# Nanobody mutations against a Bacteroidia RelE/ParE family toxin

The target is a type II toxin-antitoxin system RelE/ParE family toxin from Bacteroidia.

Target sequence: MKNTCKVIWSFEAVDNLDAIINWLEKNWSEKEIKKFLLKLKNQIKIIQNQPLSFPKSQFIAARKSVLSKHLTIYYNYKEESIYILSIFDSRQALQKLIK

Starting nanobody, numbered sequentially along the chain: QVQLVESGGGLVQPRGSLRLSCAASGFFFRWSDFSWYRQAPGKEREMVSTIRAADGSTNYSDSVKGRFTISRDNAKNTVYLHMNSLKPEDTAVYYCNAELLGFRPWGQGTQVTVSS

The two are predicted to dock like this:
């Protein structure tokens, strides 16, 4: 199986990642931030390899892939591309989940 | 929003030097790999140099090894390409590209012209 699916980030997902990394830089070491980024990279690779294996959300038109206890990646798969729609942090307001 | 803005291009004589800059906005600079690409008229865009976020390691195409140096300044959110011993075949539009987790923004490019 080729690992050739494109990954396309929405503006919202980039903003979500920005907020998460900014928080990590204030509260965690460089080593811990590198571990987080590696974990996220690996989860995106899993999505690229098996884009239809994760459950669909009941509330929005997206699939969800749990990264950790607090973080979930919402994405769609279309025309051999992965569209990363958001990275949800459950410790934040529930509003992002309801969207 | 992440933006990449190139500058420093221009007209230069053979064996001259230029320094290109790529200014990045947003937090992605610190954790992103950066690359310089170039595209001459009628040719495919080609990699020139890369610099990795993880360990700062650099890589160069054979055509520019020993003449070009890539560097990054994390305090200024800027990547540089120091170009020495320029040749007419280095004439191209030079593009900055970043990569983090499959997010791959491009700059608009800056023209470098080496007179023949």
């Amino acid at each position: 199986m080729k690992n050739t699916c494109k990954v396309i980030w929405s503006f919202e997902a980039v903003d979500n990642l920005d907020a998460i990394i900014n928080w990590l830089e204030k509260n965690w070491s460089e080593k811990e931030i590198k571990k987080f980024l590696l974990k996220l990279k690996n989860q995106i690779k899993i999505i690229q390899n098996q884009p239809l294996s994760f459950p669909k959300s009941q509330f929005i038109a997206a699939r969800k892939s749990v990264l950790s206890k607090h973080l979930t990646i919402y994405y769609n798969y279309k025309e051999e591309s992965i569209y990363i729609l958001s990275i949800f942090d459950s410790r934040q307001a529930l509003q992002k989940l309801i969207k | 929003q992440v933006q990449l803005v190139e500058s420093g291009g221009g007209l230069v004589q053979p064996r001259g030097s230029l320094r290109l800059s790529c200014a990045a906005s947003g937090f992605f600079f610190r954790w992103s790999d950066f690359s310089w690409y170039r595209q001459a008229p009628g040719k495919e865009r080609e990699m020139v140099s890369t610099i990795r976020a993880a360990d700062g390691s650099t890589n160069y195409s054979d055509s520019v090894k020993g003449r070009f140096t890539i560097s990054r300044d994390n305090a200024k959110n800027t990547v540089y390409l120091h170009m020495n011993s320029l040749k007419p075949e280095d004439t191209a539009v030079y593009y900055c590209n970043a990569e983090l987790l499959g997010f791959r923004p491009w700059g608009q490019g800056t023209q470098v012209t080496v007179s023949s």

Every structure and effect reported here is a computed prediction, not a measurement.

Trial 1. Modelling L101A/G102F in CDR3 suggests better binding. Ala101 keeps the backbone hydrogen bond to target Trp9 and the contact with Leu40, but gives up Lys41. Where Gly102 only grazed the target, Phe102 lies against its Val7, Lys41, Ile44, Lys45 and Gln48, and binder Leu100 now reaches target Leu37. The ring plausibly covers nonpolar surface that glycine left open, though neither mutation is tested alone. Both enter the parent sequence.

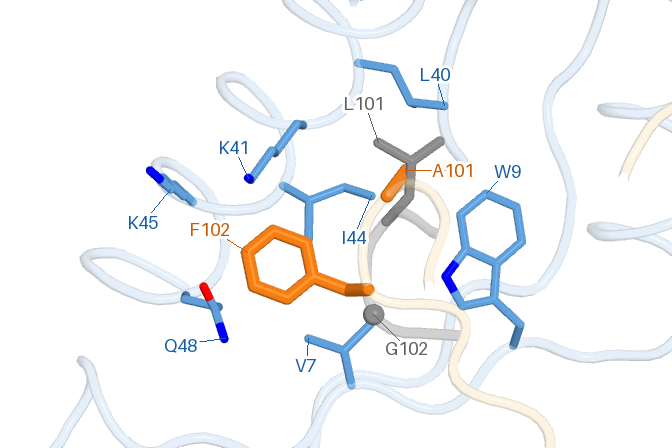
L101A/G102F near target Val7, Trp9, Leu40, Lys41, Ile44, Lys45 and Gln48, with old side chains gray, new ones orange and target residues blue. Dashes in these pictures mark polar contacts in a single prediction; some don't hold up in repeat predictions, and the text doesn't count them.

Trial 2. For F27N/L100Q, predicted binding moves sharply downward. In the parent sequence, Phe27 of CDR1 rests on target Asp18 and Ile21, and Leu100 of CDR3 on target Leu17 and Leu37. The mutant cannot be placed reliably on the target. Polar amides may be poor cover for this largely hydrophobic helical surface, and neither is kept.

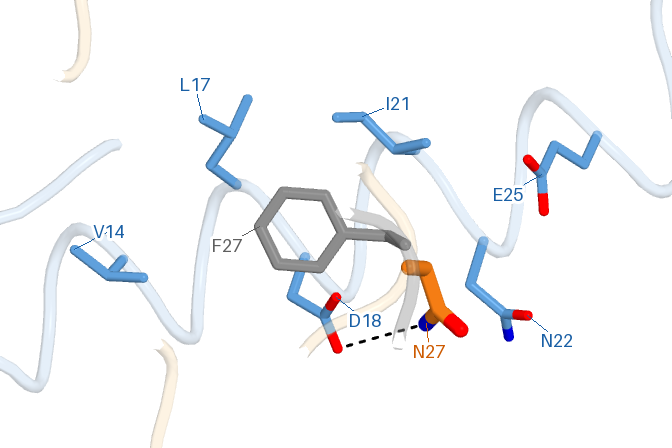
F27N beside target Val14, Leu17, Asp18, Ile21, Asn22 and Glu25.

Trial 3. The F28I mutant looks like an improvement in the prediction. Phe28 of CDR1 has no consistent partner in the parent sequence, whereas Ile28 sits against target Asp18 and Ile21 and forms a backbone hydrogen bond to Asp18. Binder Phe27 loses its own packing against Asp18. The smaller, branched side chain may let the loop settle closer to the helix. F28I joins the parent sequence.

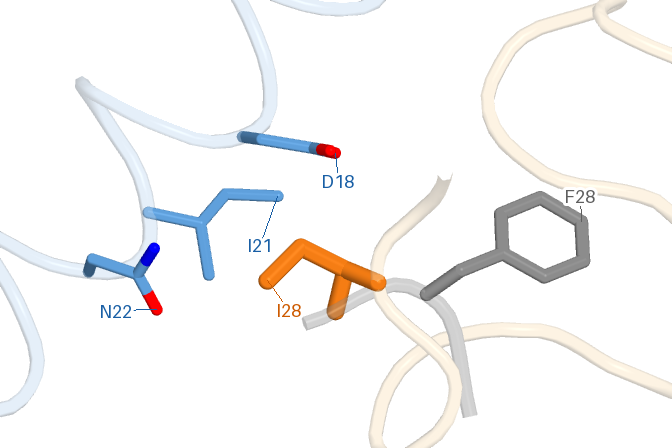
F28I beside target Asp18, Ile21 and Asn22.

Trial 4. W31Y/L100Y is predicted to be strongly affinity-reducing. Trp31 of CDR1 normally hydrogen-bonds to target Glu25 while lying against Glu30, Ile33, Lys34 and Leu37, and binder Leu100 contacts target Leu17 and Leu37. The double mutant has no dependable binding position. Tyrosine may not reproduce the reach of the indole ring, but this trial cannot separate the two changes. The parent sequence stands.

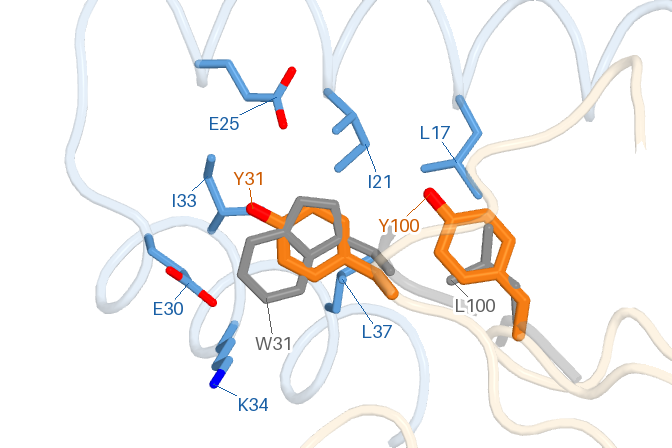
W31Y/L100Y among target Leu17, Ile21, Glu25, Glu30, Ile33, Lys34 and Leu37.

Trial 5. If the binder carries F27R/F103E, the complex is expected to form much less readily. Arg27 turns a marginal contact into a salt bridge with target Glu25, a backbone hydrogen bond to Asp18 and packing against Asp18 and Asn22. However, Phe103 of CDR3 lay on target Trp9 and Val14, and Glu103 only brushes Thr4 and Val7. The binder shifts, gaining some contacts elsewhere but losing Ile28's hold on target Asp18 and Arg30's salt bridge to target Glu30. The new bonds apparently cannot offset these losses, and the pair is dropped.

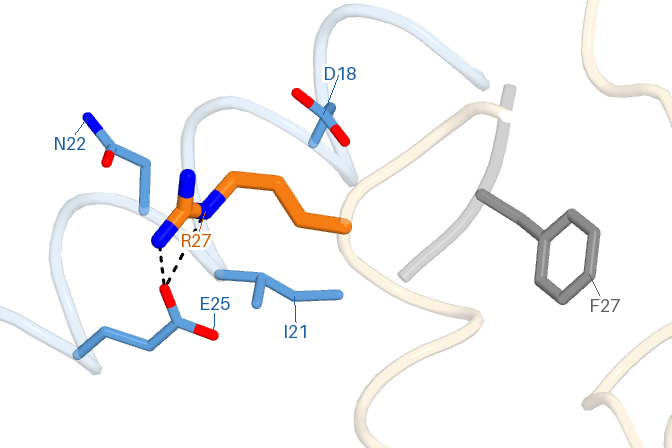
F27R near target Asp18, Ile21, Asn22 and Glu25, with the old binder laid onto the new pose.

Trial 6. Modelling G26V/A101I points to much poorer binding. Val26 in CDR1, like the glycine it replaces, hardly meets the target. Ile101 retains the backbone bond to target Trp9 and the Leu40 contact, and adds packing against Trp9, Leu37 and Lys41. Meanwhile, binder Ile28 stops packing against target Asp18, and binder Leu100 leaves target Leu17. Extra bulk at either site may unseat neighboring residues. Neither mutation is retained.

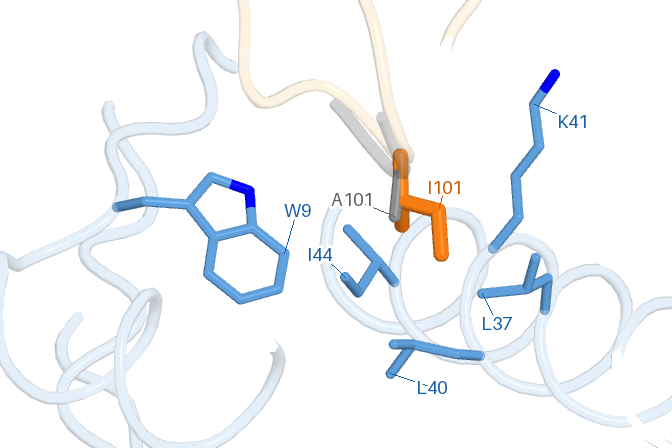
A101I beside target Trp9, Leu37, Leu40, Lys41 and Ile44.

Trial 7. With W31M, predicted binding falls steeply. Met31 still touches target Glu30, Ile33 and Leu37, but lacks tryptophan's hydrogen bond to Glu25 and its contact with Lys34. Binder Phe27 moves onto target Leu17, Asp18 and Ile21, while binder Ile28 loses Asp18 and Leu100 loses Leu17. Hydrophobicity alone seems insufficient here, and the broad ring and its NH donor probably both matter. Trp31 stays.

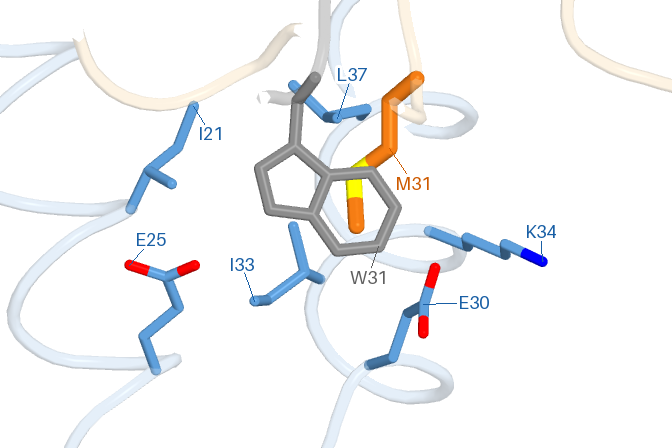
W31M among target Ile21, Glu25, Glu30, Ile33, Lys34 and Leu37.

Trial 8. The G26K/R30G mutant looks like a large step backward in the model. Neither new CDR1 residue makes a lasting contact, and Arg30's salt bridge with target Glu30 is gone. Binder Ile28 also lets go of target Asp18 and Ile21, as binder Phe27 takes up Leu17 and Asp18. Losing the charge pair may loosen the loop, although replacing Gly26 could also alter its shape. The parent sequence is unchanged.

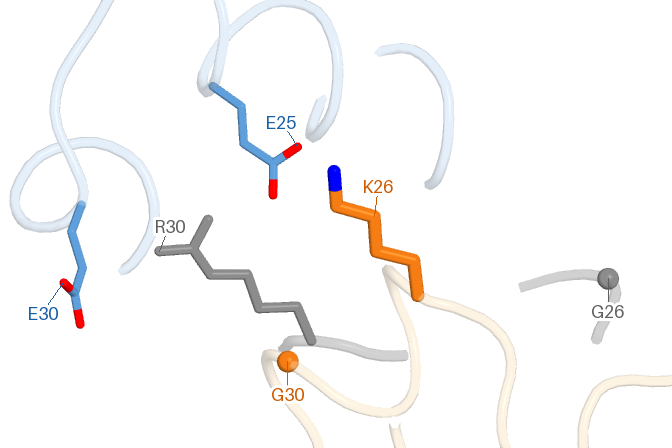
G26K/R30G near target Glu25 and Glu30.

Trial 9. The prediction classes W31K as strongly affinity-reducing. No reliable complex emerges to replace the one in which Trp31 bridges target Glu25, Glu30, Ile33, Lys34 and Leu37. Lysine could in principle pair with either glutamate, but its thin, charged side chain probably covers Ile33 and Leu37 poorly. As with methionine, the indole appears hard to replace, and Trp31 remains.

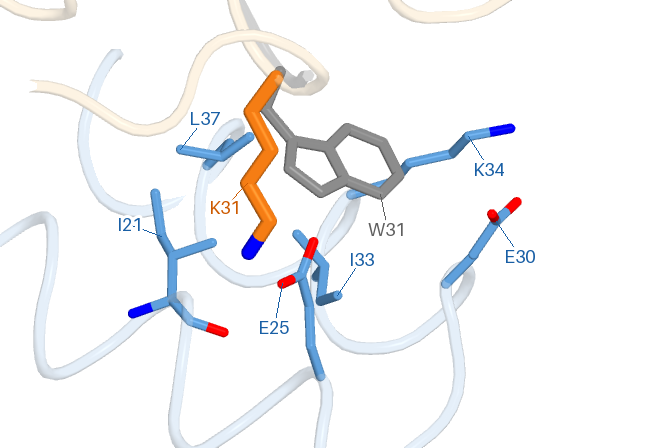
W31K laid onto the earlier design's pose, among target Ile21, Glu25, Glu30, Ile33, Lys34 and Leu37.

Trial 10. With F27D/R30L, the complex is expected to form far less readily, and the binder's position becomes uncertain. Phe27 only skims target Val14 and Asp18, but an aspartate there would bring negative charge near Asp18. Leu30 cannot make arginine's salt bridge to target Glu30. Both changes plausibly suit this acidic stretch poorly, and both are discarded.

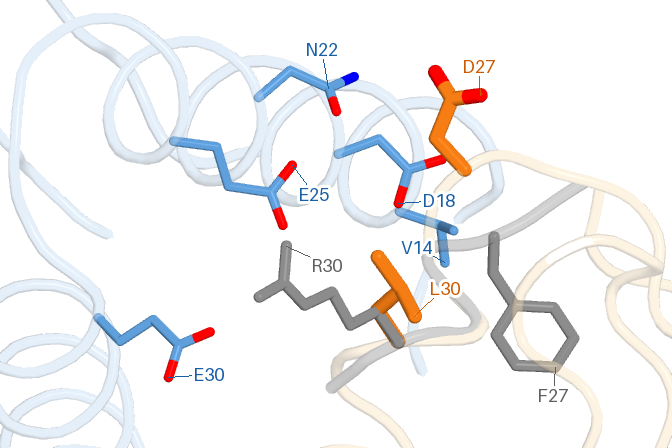
F27D/R30L laid onto the earlier design's pose, near target Val14, Asp18, Asn22, Glu25 and Glu30.

Trial 11. Modelling A54Y/F103K suggests much weaker binding. In the parent sequence, Ala54 of CDR2 lightly touches target Lys34, and Phe103 covers target Trp9 and Val14. The mutant has no well-defined placement. Lysine may be a poor match for that nonpolar patch, or tyrosine may crowd the helix bearing Lys34. The pair is not carried forward.

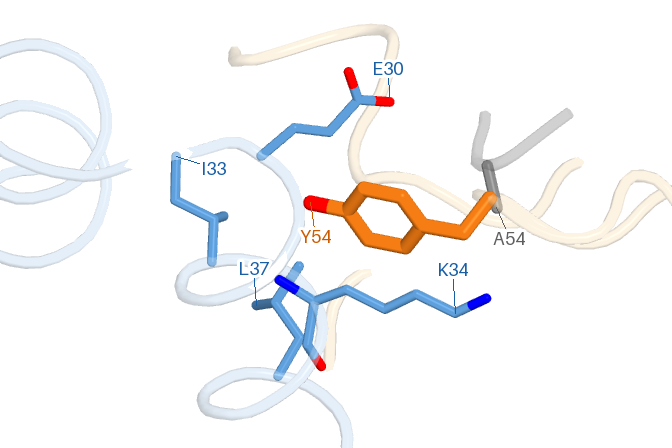
A54Y near target Glu30, Ile33, Lys34 and Leu37.

Trial 12. For E99D/L100Y in CDR3, predicted binding moves upward. Position 99 has no regular target partner before or after. Leu100 contacted target Leu17 and Leu37, whereas Tyr100 lies along Val14, Leu17 and Asp18 and hydrogen-bonds to Asp18. Binder Val2 and Phe103 gain target Phe11, and binder Ala54 gains a backbone bond to target Lys34. Tyrosine's ring and hydroxyl seem suited to this mixed surface, though Asp99 may help indirectly. The result also suggests that W31Y was the main problem in trial 4. Both mutations enter the parent sequence.

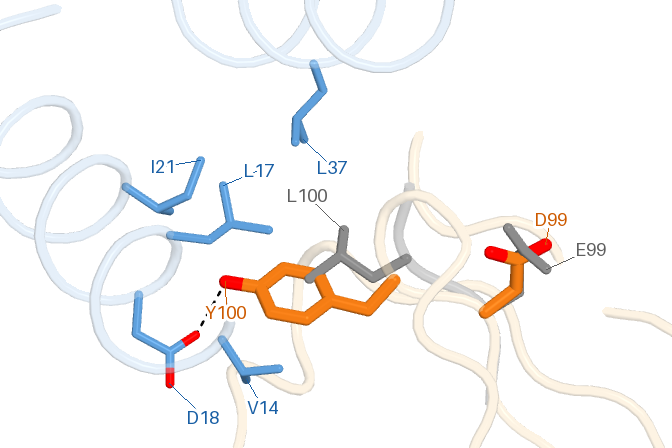
E99D/L100Y near target Val14, Leu17, Asp18, Ile21 and Leu37.

Trial 13. The I28G/F103I mutant looks considerably worse in the prediction. Gly28 loses the packing against target Ile21 and the backbone bond to Asp18, which it now only grazes. Ile103 keeps target Trp9 and Val14 but misses Phe11. Binder Val2 also loses Phe11, and Tyr100 no longer lies against target Val14 and Asp18. The two smaller side chains probably leave this helix less well covered. Neither is kept.

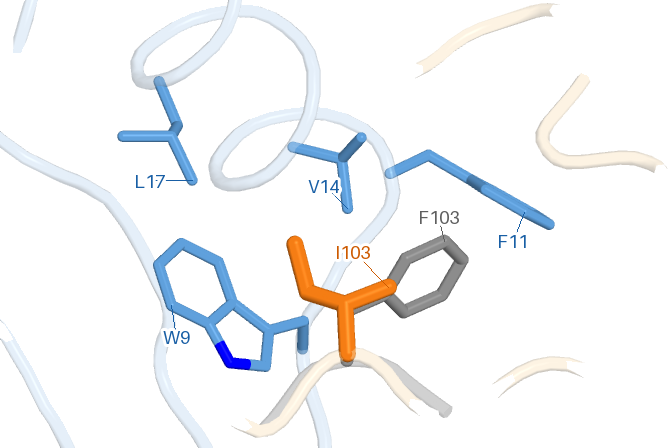
F103I beside target Trp9, Phe11, Val14 and Leu17.

Trial 14. R30Y/F103H is computed to be strongly affinity-reducing, with no trustworthy arrangement of the complex. Tyr30 lacks the positive charge that pairs with target Glu30, and His103 is smaller and more polar than the phenylalanine resting on target Trp9, Phe11 and Val14. Either change could account for the loss. The parent sequence stands.

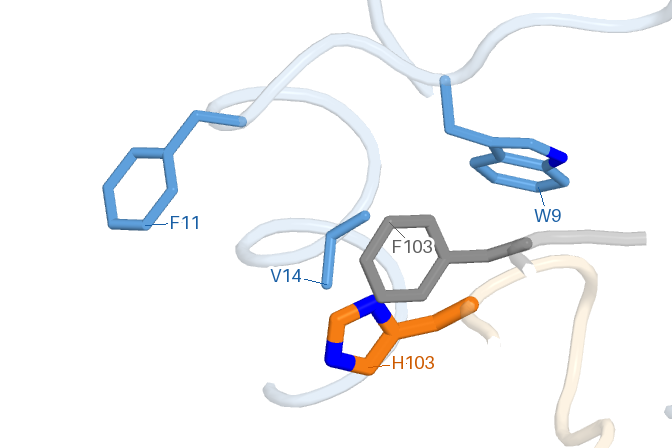
F103H beside target Trp9, Phe11 and Val14.

Trial 15. If the binder carries I28N/Y100D, the complex is expected to form much less readily. Ile28 and Tyr100 together cover target Val14, Leu17, Asp18 and Ile21, and both hydrogen-bond to Asp18. With the short polar replacements, the model cannot settle on a binding position. Lost nonpolar packing is a likely cause, and Asp100 may also repel target Asp18. Both are dropped.

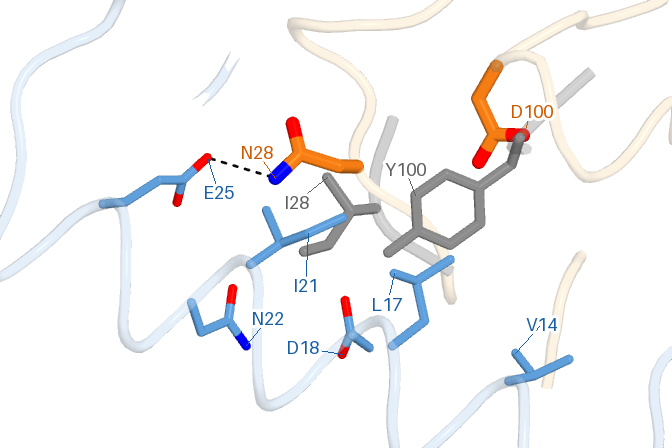
I28N/Y100D near target Val14, Leu17, Asp18, Ile21, Asn22 and Glu25.

Trial 16. Modelling F103P suggests far poorer binding and yields no convincing complex. Proline removes the aromatic ring that meets target Trp9, Phe11 and Val14, and it also constrains the CDR3 backbone. This lone mutation supports a role for Phe103, consistent with the paired trials that replace it with glutamate, lysine, isoleucine or histidine. Phe103 stays.

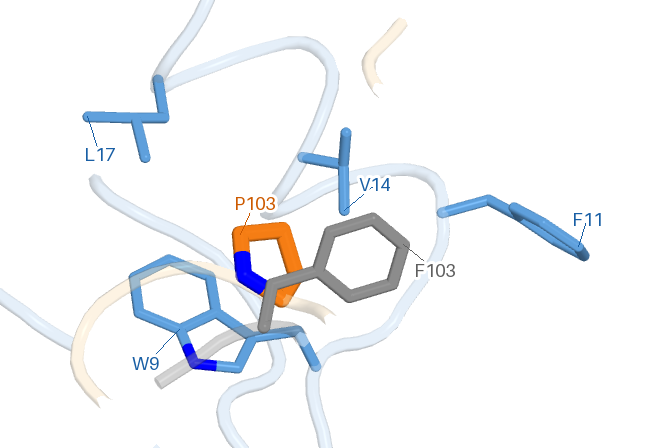
F103P beside target Trp9, Phe11, Val14 and Leu17.

The best design overall is the one from trial 12, carrying F28I/E99D/L100Y/L101A/G102F. It is predicted to bind far better than the starting nanobody, and its interface is modelled with confidence.

Final sequence: QVQLVESGGGLVQPRGSLRLSCAASGFIFRWSDFSWYRQAPGKEREMVSTIRAADGSTNYSDSVKGRFTISRDNAKNTVYLHMNSLKPEDTAVYYCNADYAFFRPWGQGTQVTVSS

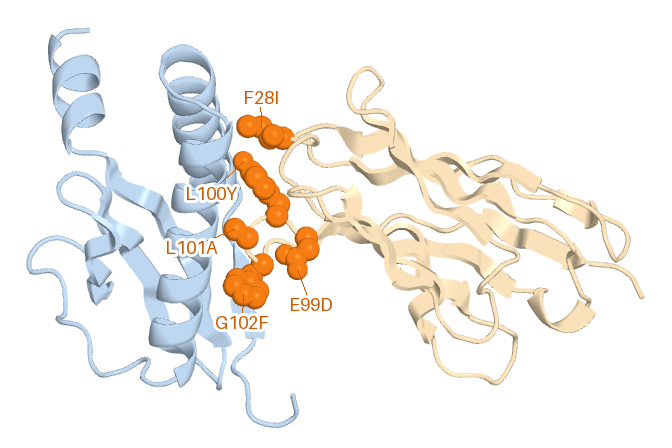
The whole final complex, with the target pale blue, the binder pale orange and side chains that differ from the start as orange spheres.

Against this target, the predictions favor aromatic and aliphatic cover of the helices and adjoining strand, supported by polar bonds to acidic residues. In CDR1, they favor the compact Ile28 at target Asp18 and Ile21, a positive Arg30 opposite target Glu30, and Trp31, which spans target Ile21, Ile33 and Leu37 while bonding to Glu25. In CDR3, they favor Tyr100 along target Val14, Leu17 and Asp18, a small Ala101 with its backbone bonded to target Trp9, Phe102 over target Val7, Lys41, Ile44 and Lys45, and Phe103 on target Trp9, Phe11 and Val14. Binder Val2 and Ala54 add contacts to target Phe11 and Lys34, respectively.

The clearest changes to avoid are replacing Trp31 and putting proline at binder position 103. On evidence from paired mutations only, the predictions also disfavor removing Arg30, replacing Gly26 or Phe27, enlarging Ala54 or Ala101, and putting small or charged side chains at positions 28, 100 or 103. New contacts appear to offer little when they come at the cost of existing ones.